# Mutating a nanobody against a bacterial DUF469 protein

The target, a bacterial DUF469 family protein: MKKRLRKKKHTGEYKEFGVSFAIKRNTKDKFDTFLDDFLEQAVEANNCYCGGGGKEEKFEGFIELGRLSSQPENALKRIIHWLGYRSDVEKYIFGEIVDAWYGPHDDIDL

The starting nanobody: DVQLQASGGGSVQAGGSLRLSCVASQNLFRNYVMGWYRQVPGSQRERVALILDDYTDYAGSVEGRFTISRDNAKNSIYLQMNNLKPEDSAVYYCRAQGEESYWGQGTQVTVSS

The two are predicted to dock like this:
Amino acid sequence: MKKRLRKKKHTGEYKEFGVSFAIKRNTKDKFDTFLDDFLEQAVEANNCYCGGGGKEEKFEGFIELGRLSSQPENALKRIIHWLGYRSDVEKYIFGEIVDAWYGPHDDIDL
Amino acid sequence: DVQLQASGGGSVQAGGSLRLSCVASQNLFRNYVMGWYRQVPGSQRERVALILDDYTDYAGSVEGRFTISRDNAKNSIYLQMNNLKPEDSAVYYCRAQGEESYWGQGTQVTVSS
Repeated sequence: MKKRLRKKKHTGEYKEFGVSFAIKRNTKDKFDTFLDDFLEQAVEANNCYCGGGGKEEKFEGFIELGRLSSQPENALKRIIHWLGYRSDVEKYIFGEIVDAWYGPHDDIDL
Repeated sequence: DVQLQASGGGSVQAGGSLRLSCVASQNLFRNYVMGWYRQVPGSQRERVALILDDYTDYAGSVEGRFTISRDNAKNSIYLQMNNLKPEDSAVYYCRAQGEESYWGQGTQVTVSS
């Protein structure tokens, strides 16, 4: 498969990785502040991107960790470490790192 | 379920050292953030140190004096506490946080001037 097509289809060296997650907070308060902090300090600060939804004490979704060259396992560990630092996070679960474009994208719950 | 057993507390004079240990009763999943917290009567528990793989974080008041480490084969974490000060006196707790949140029993650290 030619380089241009591998890049367009996100295969080979252009494969992108991601992970499903669920987070339980210990409070219903200040969800919007938590979400802003998580997106800016944990996700975007590590050159990742996040989609999902939640409110109050629950937030779940999928994080795009980038290509293999972006070291997705290291990025995930930095995000998890950030969650452990938060006083308003009770527990969390992360699925296996998967192909972000082709899956599988199994649901996970706390 | 997982039990966490903390040990290694005691009494020392200021400037002394102690090493705390925390042993988990089961192998925790690799995505658990482990750590040490401490509490004096009448105050909230405060975070002292955290570890996940090679990532560590320390409260400013202990940075440079305390070192957190892990031994995955023994399901254990440690807190090496050097140059202890009277303000380090507290009950120290270990914690494991991931799919569940577990707390160990406290171990008393007392530092006399």

The site comprised a target helix, carrying Lys77, Ile80, His81 and Tyr85, and a strand running from Glu90 to Phe94. The nanobody's CDR2 lay against the helix, CDR3 followed the strand, and CDR1 touched both. Numbering is sequential along each chain, not an antibody scheme.

Every structure and binding outcome here was computed, not measured. Each round mutated the parent, the best design up to that point.

## Round 1: Y55V + G98S

Given Y55V + G98S, the variant was expected to bind far less well than the parent. In CDR2, Tyr55 had rested on the target's Lys77, Arg78 and His81, while Gly98 in CDR3 hydrogen-bonded backbone to backbone with target Tyr92. No reliable pose emerged, and either mutation could have been responsible.

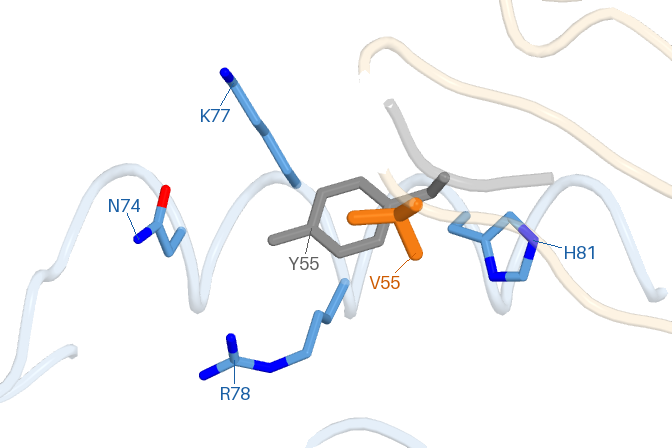
Y55V near target Lys77, Arg78 and His81, with the old side chain gray, the new one orange and the target's residues blue. Only one of the repeated predictions is pictured each time, with dashes for its possible hydrogen bonds; only those that persist from model to model count as bonds in the text.

## Round 2: E100D

Judged against the parent, E100D left predicted binding about the same. The shorter acid kept CDR3's salt bridge to target Lys91, suggesting that either length could reach. The parent stayed.

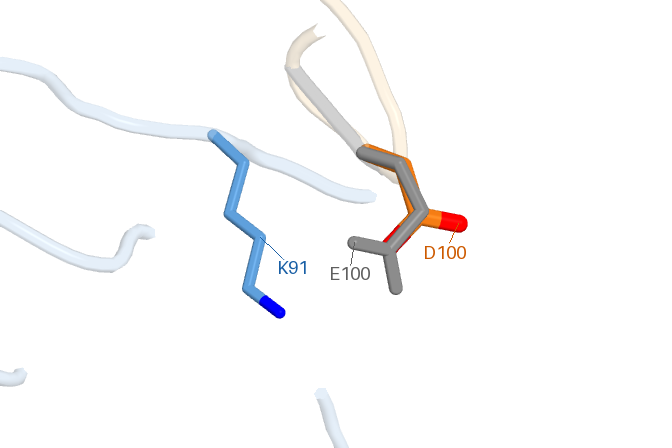
E100D beside target Lys91.

## Round 3: N31G + D57T

In the N31G + D57T variant, the modelled interaction weakened. Glycine in CDR1 kept the backbone bond to target Tyr92 but lost Asn31's hydrogen bond to Lys77 and contact with Ile80. In CDR2, Thr57 still touched target Tyr85 and added a hydrogen bond to His81. The loss at 31 may have outweighed that gain.

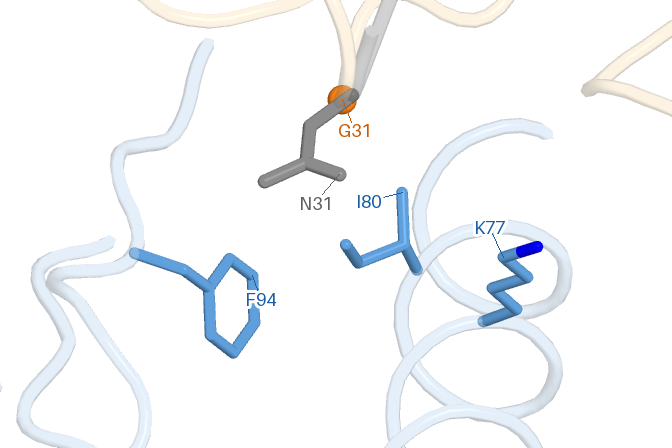
N31G with target Lys77, Ile80 and Phe94.

## Round 4: L50R

For L50R, predicted affinity fell sharply. Leu50 in CDR2 had leaned on target Tyr85, and with arginine the complex could not be modelled confidently. A long, charged side chain probably suited this hydrophobic contact poorly.

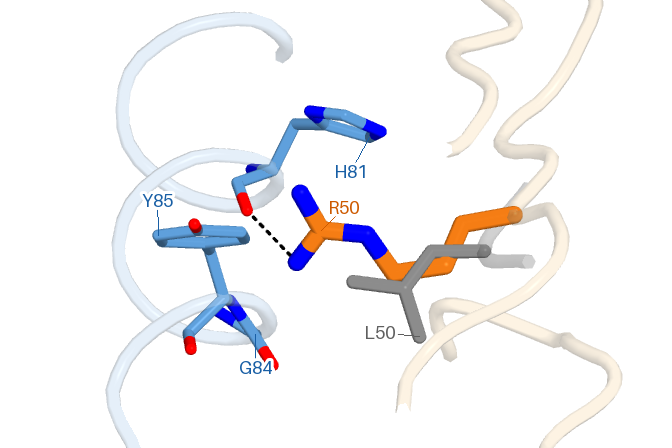
L50R with target His81, Gly84 and Tyr85.

## Round 5: Y32D + E99G

Given Y32D + E99G, binding was expected to fall well short of the parent's. Tyr32 in CDR1 had only grazed target Tyr92, whereas Glu99 in CDR3 bonded to its backbone and packed against Ile93. No dependable pose remained, perhaps because glycine loosened that strand pairing, though Asp32 may have contributed.

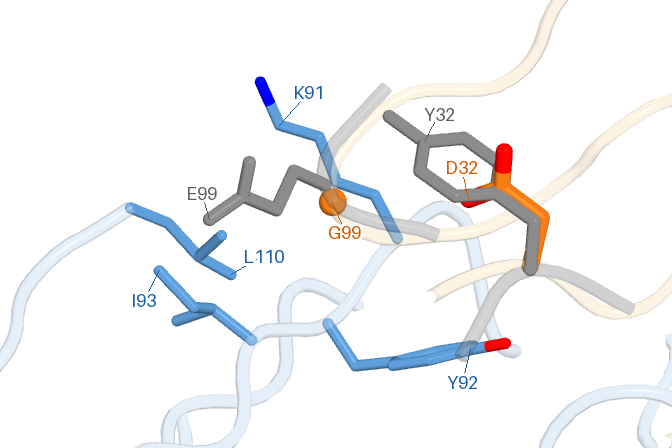
Y32D + E99G laid onto the parent's pose, near target Lys91, Tyr92 and Ile93.

## Round 6: Y32I + G98T

Against the parent, Y32I + G98T greatly diminished predicted binding, leaving no credible pose. Both positions had faced target Tyr92, but only Gly98 hydrogen-bonded to it. A branched side chain at 98 may have crowded that close backbone approach.

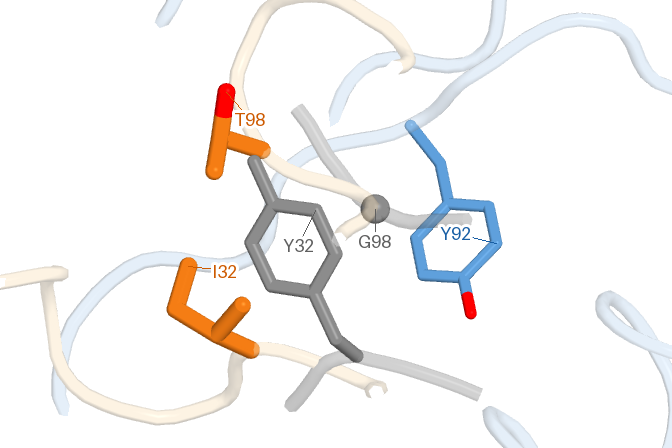
Y32I + G98T around target Tyr92.

## Round 7: T56K + E99Y

In the T56K + E99Y variant, the computed interaction was much weaker. Thr56 in CDR2 had just brushed target His81, and Glu99 had held the strand at Tyr92 and Ile93. Both mutations made the binder more positive near the target's Lys77, Arg78 and Lys91, but without a trustworthy pose, repulsion remained a guess.

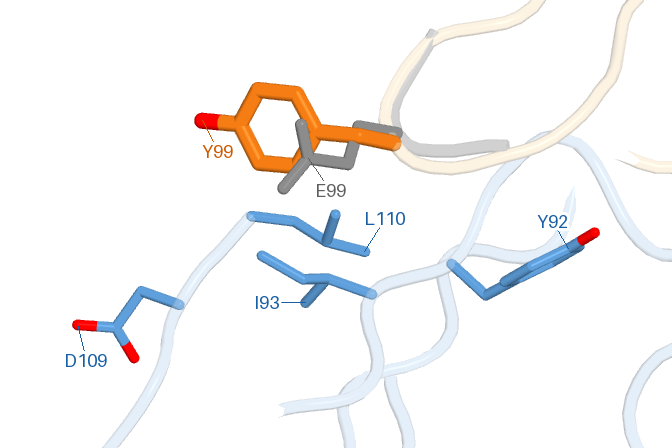
E99Y with target Tyr92, Ile93 and Leu110.

## Round 8: N31V + E100W

With N31V + E100W, predicted affinity was badly compromised, and the binder's placement became uncertain. Valine could not replace Asn31's hydrogen bond to target Lys77, nor tryptophan Glu100's salt bridge to Lys91. The two effects could not be separated.

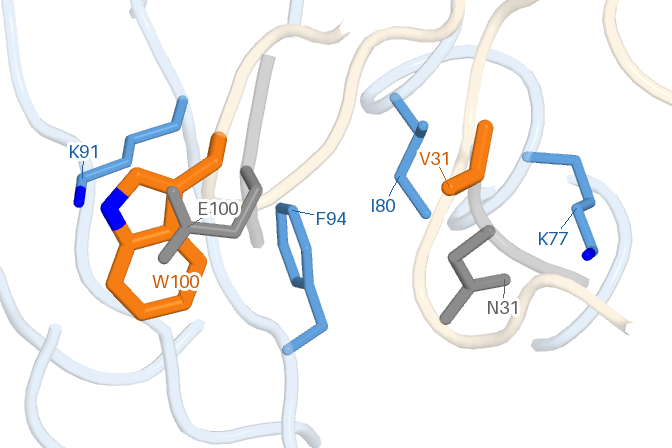
N31V + E100W laid onto the parent's pose, near target Lys77, Ile80 and Lys91.

## Round 9: Y55I

Given Y55I, the variant was expected to surpass the parent, and it took the parent's place. Isoleucine kept tyrosine's contacts with target Lys77, Arg78 and His81, and the binder's Asp57 now touched His81 too. A compact hydrophobe may have fitted better against the nonpolar stems of the basic residues. This also cast suspicion on G98S in round 1, although valine was never tested alone.

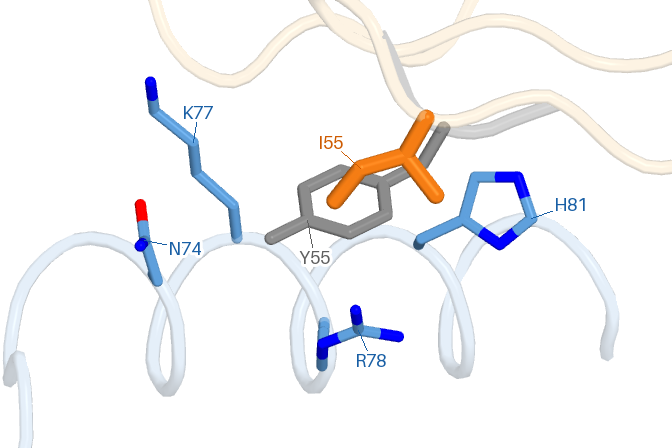
Y55I against target Lys77, Arg78 and His81.

## Round 10: G98K + S101G

Compared with the parent, G98K + S101G gave far poorer predicted binding and no convincing pose. Ser101 in CDR3 had scarcely met target Glu90, so disturbing Gly98's backbone bond to Tyr92 seemed the likelier cause.

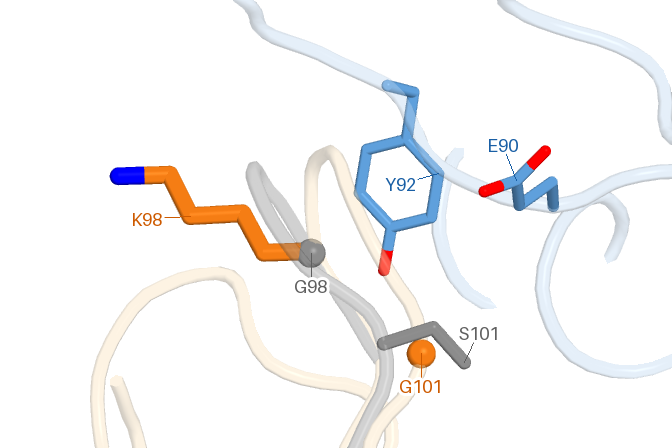
G98K + S101G laid onto the parent's pose, near target Glu90 and Tyr92.

## Round 11: N31Y + S101N

In the N31Y + S101N variant, the modelled interaction strengthened, and both mutations were carried forward. Tyr31 kept asparagine's contact with target Ile80 and backbone bond to Tyr92, while also reaching Leu76 and Phe94. Asn101, like serine, hardly touched target Glu90. Covering the hydrophobic patch between helix and strand was the likelier source of the gain.

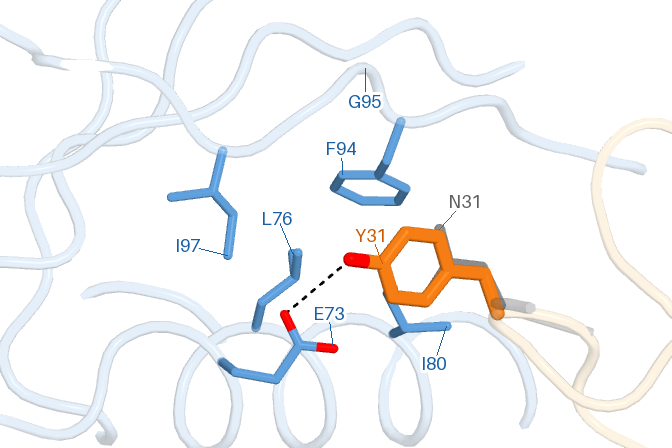
N31Y among target Leu76, Ile80 and Phe94.

## Round 12: Y32V + D57S

For Y32V + D57S, predicted affinity improved, giving a new parent. Val32 stayed at the fringe of target Tyr92, while Ser57 traded aspartate's packing on Tyr85 for a hydrogen bond to His81. The binder's Tyr31 also settled against target Glu73. Either mutation, or both, may have helped.

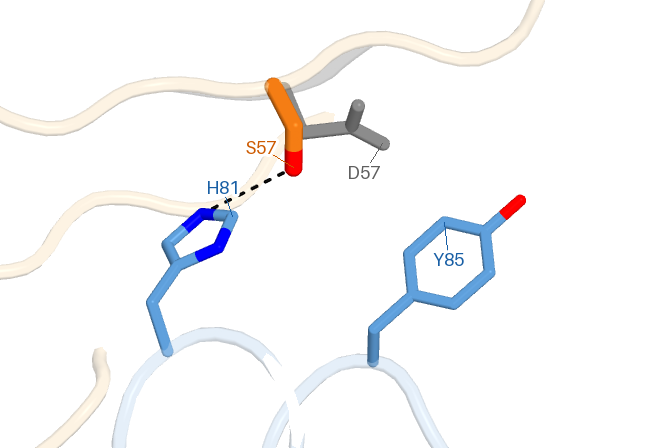
D57S beside target His81 and Tyr85.

## Round 13: L50Y + T56L

Given L50Y + T56L, the variant was expected to trail the parent by a wide margin. Leu50 had covered target Gly84 and Tyr85; tyrosine met His81 and Tyr85 instead, and the binder's Ser57 lost its bond to His81. Leu56 remained as peripheral as threonine, so crowding by the new ring was a plausible cause.

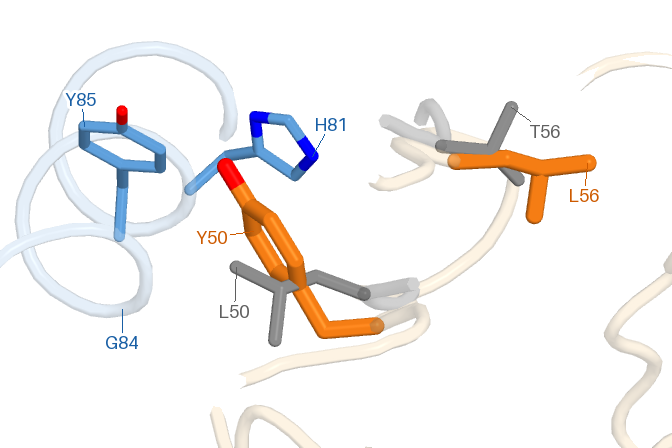
L50Y + T56L near target His81, Gly84 and Tyr85.

## Round 14: Y31L + L50T

Judged against the parent, Y31L + L50T reduced predicted binding. Leu31 kept target Ile80 and the Tyr92 backbone bond, but gave up Leu76, Phe94 and tyrosine's hydrogen bond to Glu73. Thr50 left target Gly84 and Tyr85 to bond with His81, as did the backbone of the binder's Ile55.

Meanwhile, the binder's Arg30, Arg47 and Ser57 lost their respective bonds to target Glu96, Tyr85 and His81. The smaller side chains apparently let the interface shift.

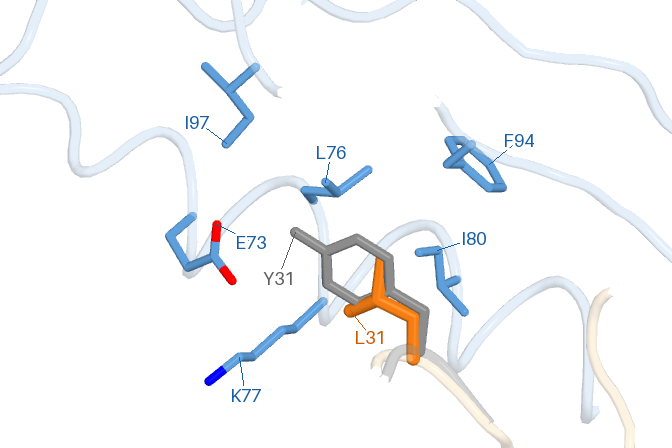
Y31L with target Glu73, Leu76, Ile80 and Phe94.

## Round 15: R30H + E99F

In the R30H + E99F variant, the computed interaction weakened. Histidine in CDR1 lost Arg30's salt bridge to target Glu96 and merely skimmed Glu73, on which the binder's Tyr31 no longer packed. Phe99 preserved the contacts with target Tyr92 and Ile93 and added Leu110, which seemingly did not compensate.

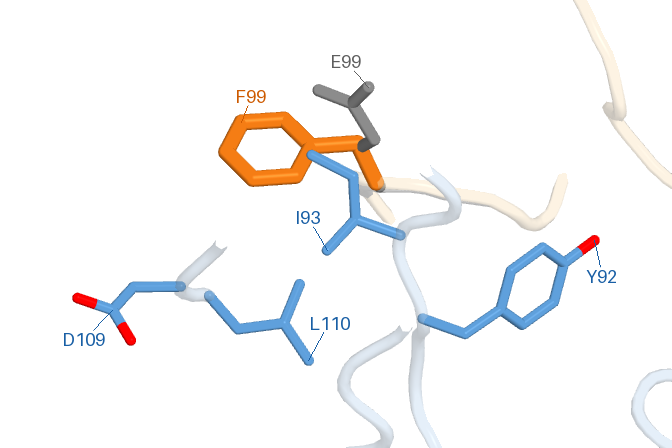
E99F with target Tyr92, Ile93 and Leu110.

## Round 16: Y31F + N101D

With Y31F + N101D, predicted affinity dropped steeply, and no pose was secure. Phenylalanine lacked the hydroxyl for Tyr31's bond to target Glu73, and Asp101 put a negative charge near target Glu90. Either could have done the damage.

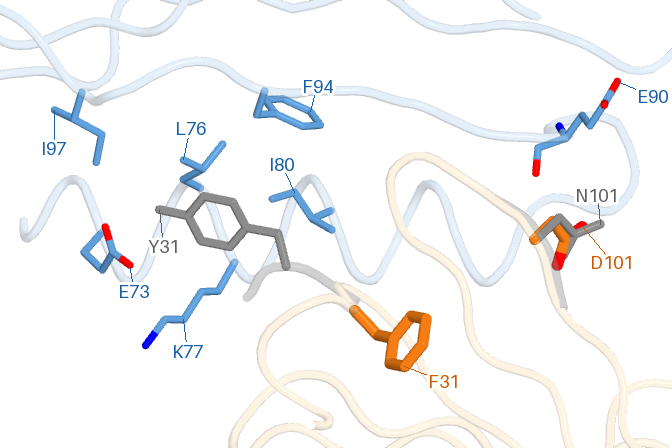
Y31F + N101D laid onto the parent's pose, near target Glu73, Ile80 and Glu90.

## Round 17: Y31K + Q97F

Given Y31K + Q97F, binding was expected to be far below the parent's. Lys31 kept target Ile80 and Phe94 and bonded to Gly95's backbone, but lost Glu73 and Leu76. In CDR3, Phe97 packed broadly on target Gly84 and Val89 through Tyr92, yet forfeited glutamine's hydrogen bonds to the Val89 and Glu90 backbone. Those polar groups may have been left buried without partners.

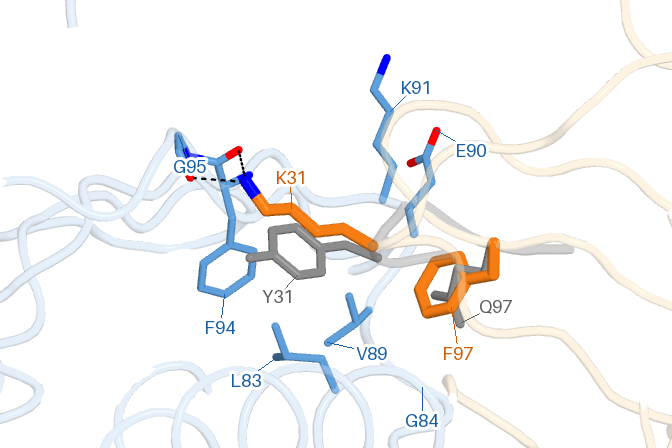
Y31K + Q97F with target Val89, Glu90, Phe94 and Gly95.

## Round 18: S57V

Against the parent, S57V greatly diminished predicted binding. Valine packed on target His81 and Tyr85 but could not make serine's hydrogen bond to His81, and the binder's Tyr31 lost its packing on Glu73. This spot appeared to prefer a small polar group.

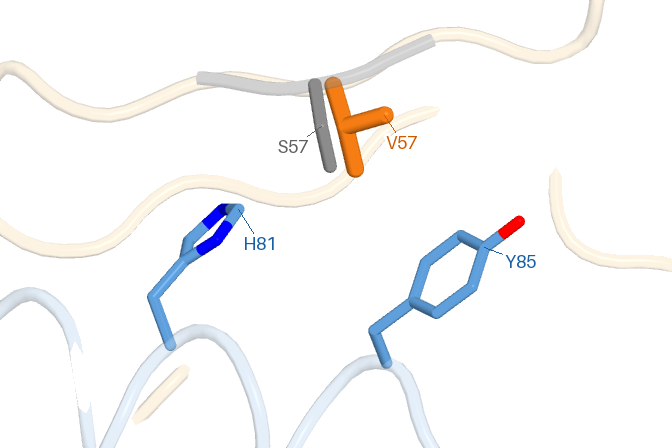
S57V beside target His81 and Tyr85.

## What the target wants

The best design came from round 12 and carried N31Y + Y32V + Y55I + D57S + S101N. It was predicted to bind far better than the start, with a confidently modelled interface.

Its sequence: DVQLQASGGGSVQAGGSLRLSCVASQNLFRYVVMGWYRQVPGSQRERVALILDDITSYAGSVEGRFTISRDNAKNSIYLQMNNLKPEDSAVYYCRAQGEENYWGQGTQVTVSS

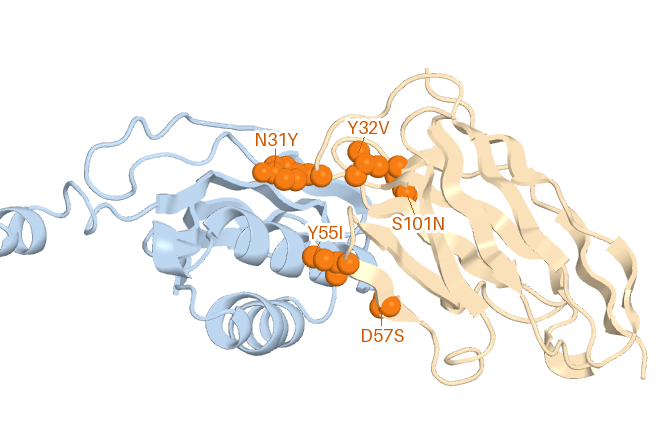
The final complex, with the target pale blue, the binder pale orange and side chains that differ from the start as orange spheres.

Along the helix, the predictions favor aliphatic side chains: the binder's Leu50 on target Gly84 and Tyr85, and Ile55 on Lys77, Arg78 and His81. They favor small, polar Ser57 facing His81, and Tyr31, whose ring covers Leu76, Ile80 and Phe94 while its hydroxyl reaches Glu73. The binder's Val33, Arg47, Leu52 and Asp53 also contact this helix but were never varied.

Along the strand, they favor preserving the backbone bonds from the binder's Gln97, Gly98 and Glu99 to target Tyr92, along with glutamine's side-chain bonds and, just beyond, Arg30's salt bridge to Glu96.

The predictions argue against arginine at 50 and valine at 57. Less firmly, since those mutations came in pairs, they disfavor replacing Tyr31, Leu50 or Gly98, and trading hydrogen bonds or salt bridges for extra hydrophobic bulk.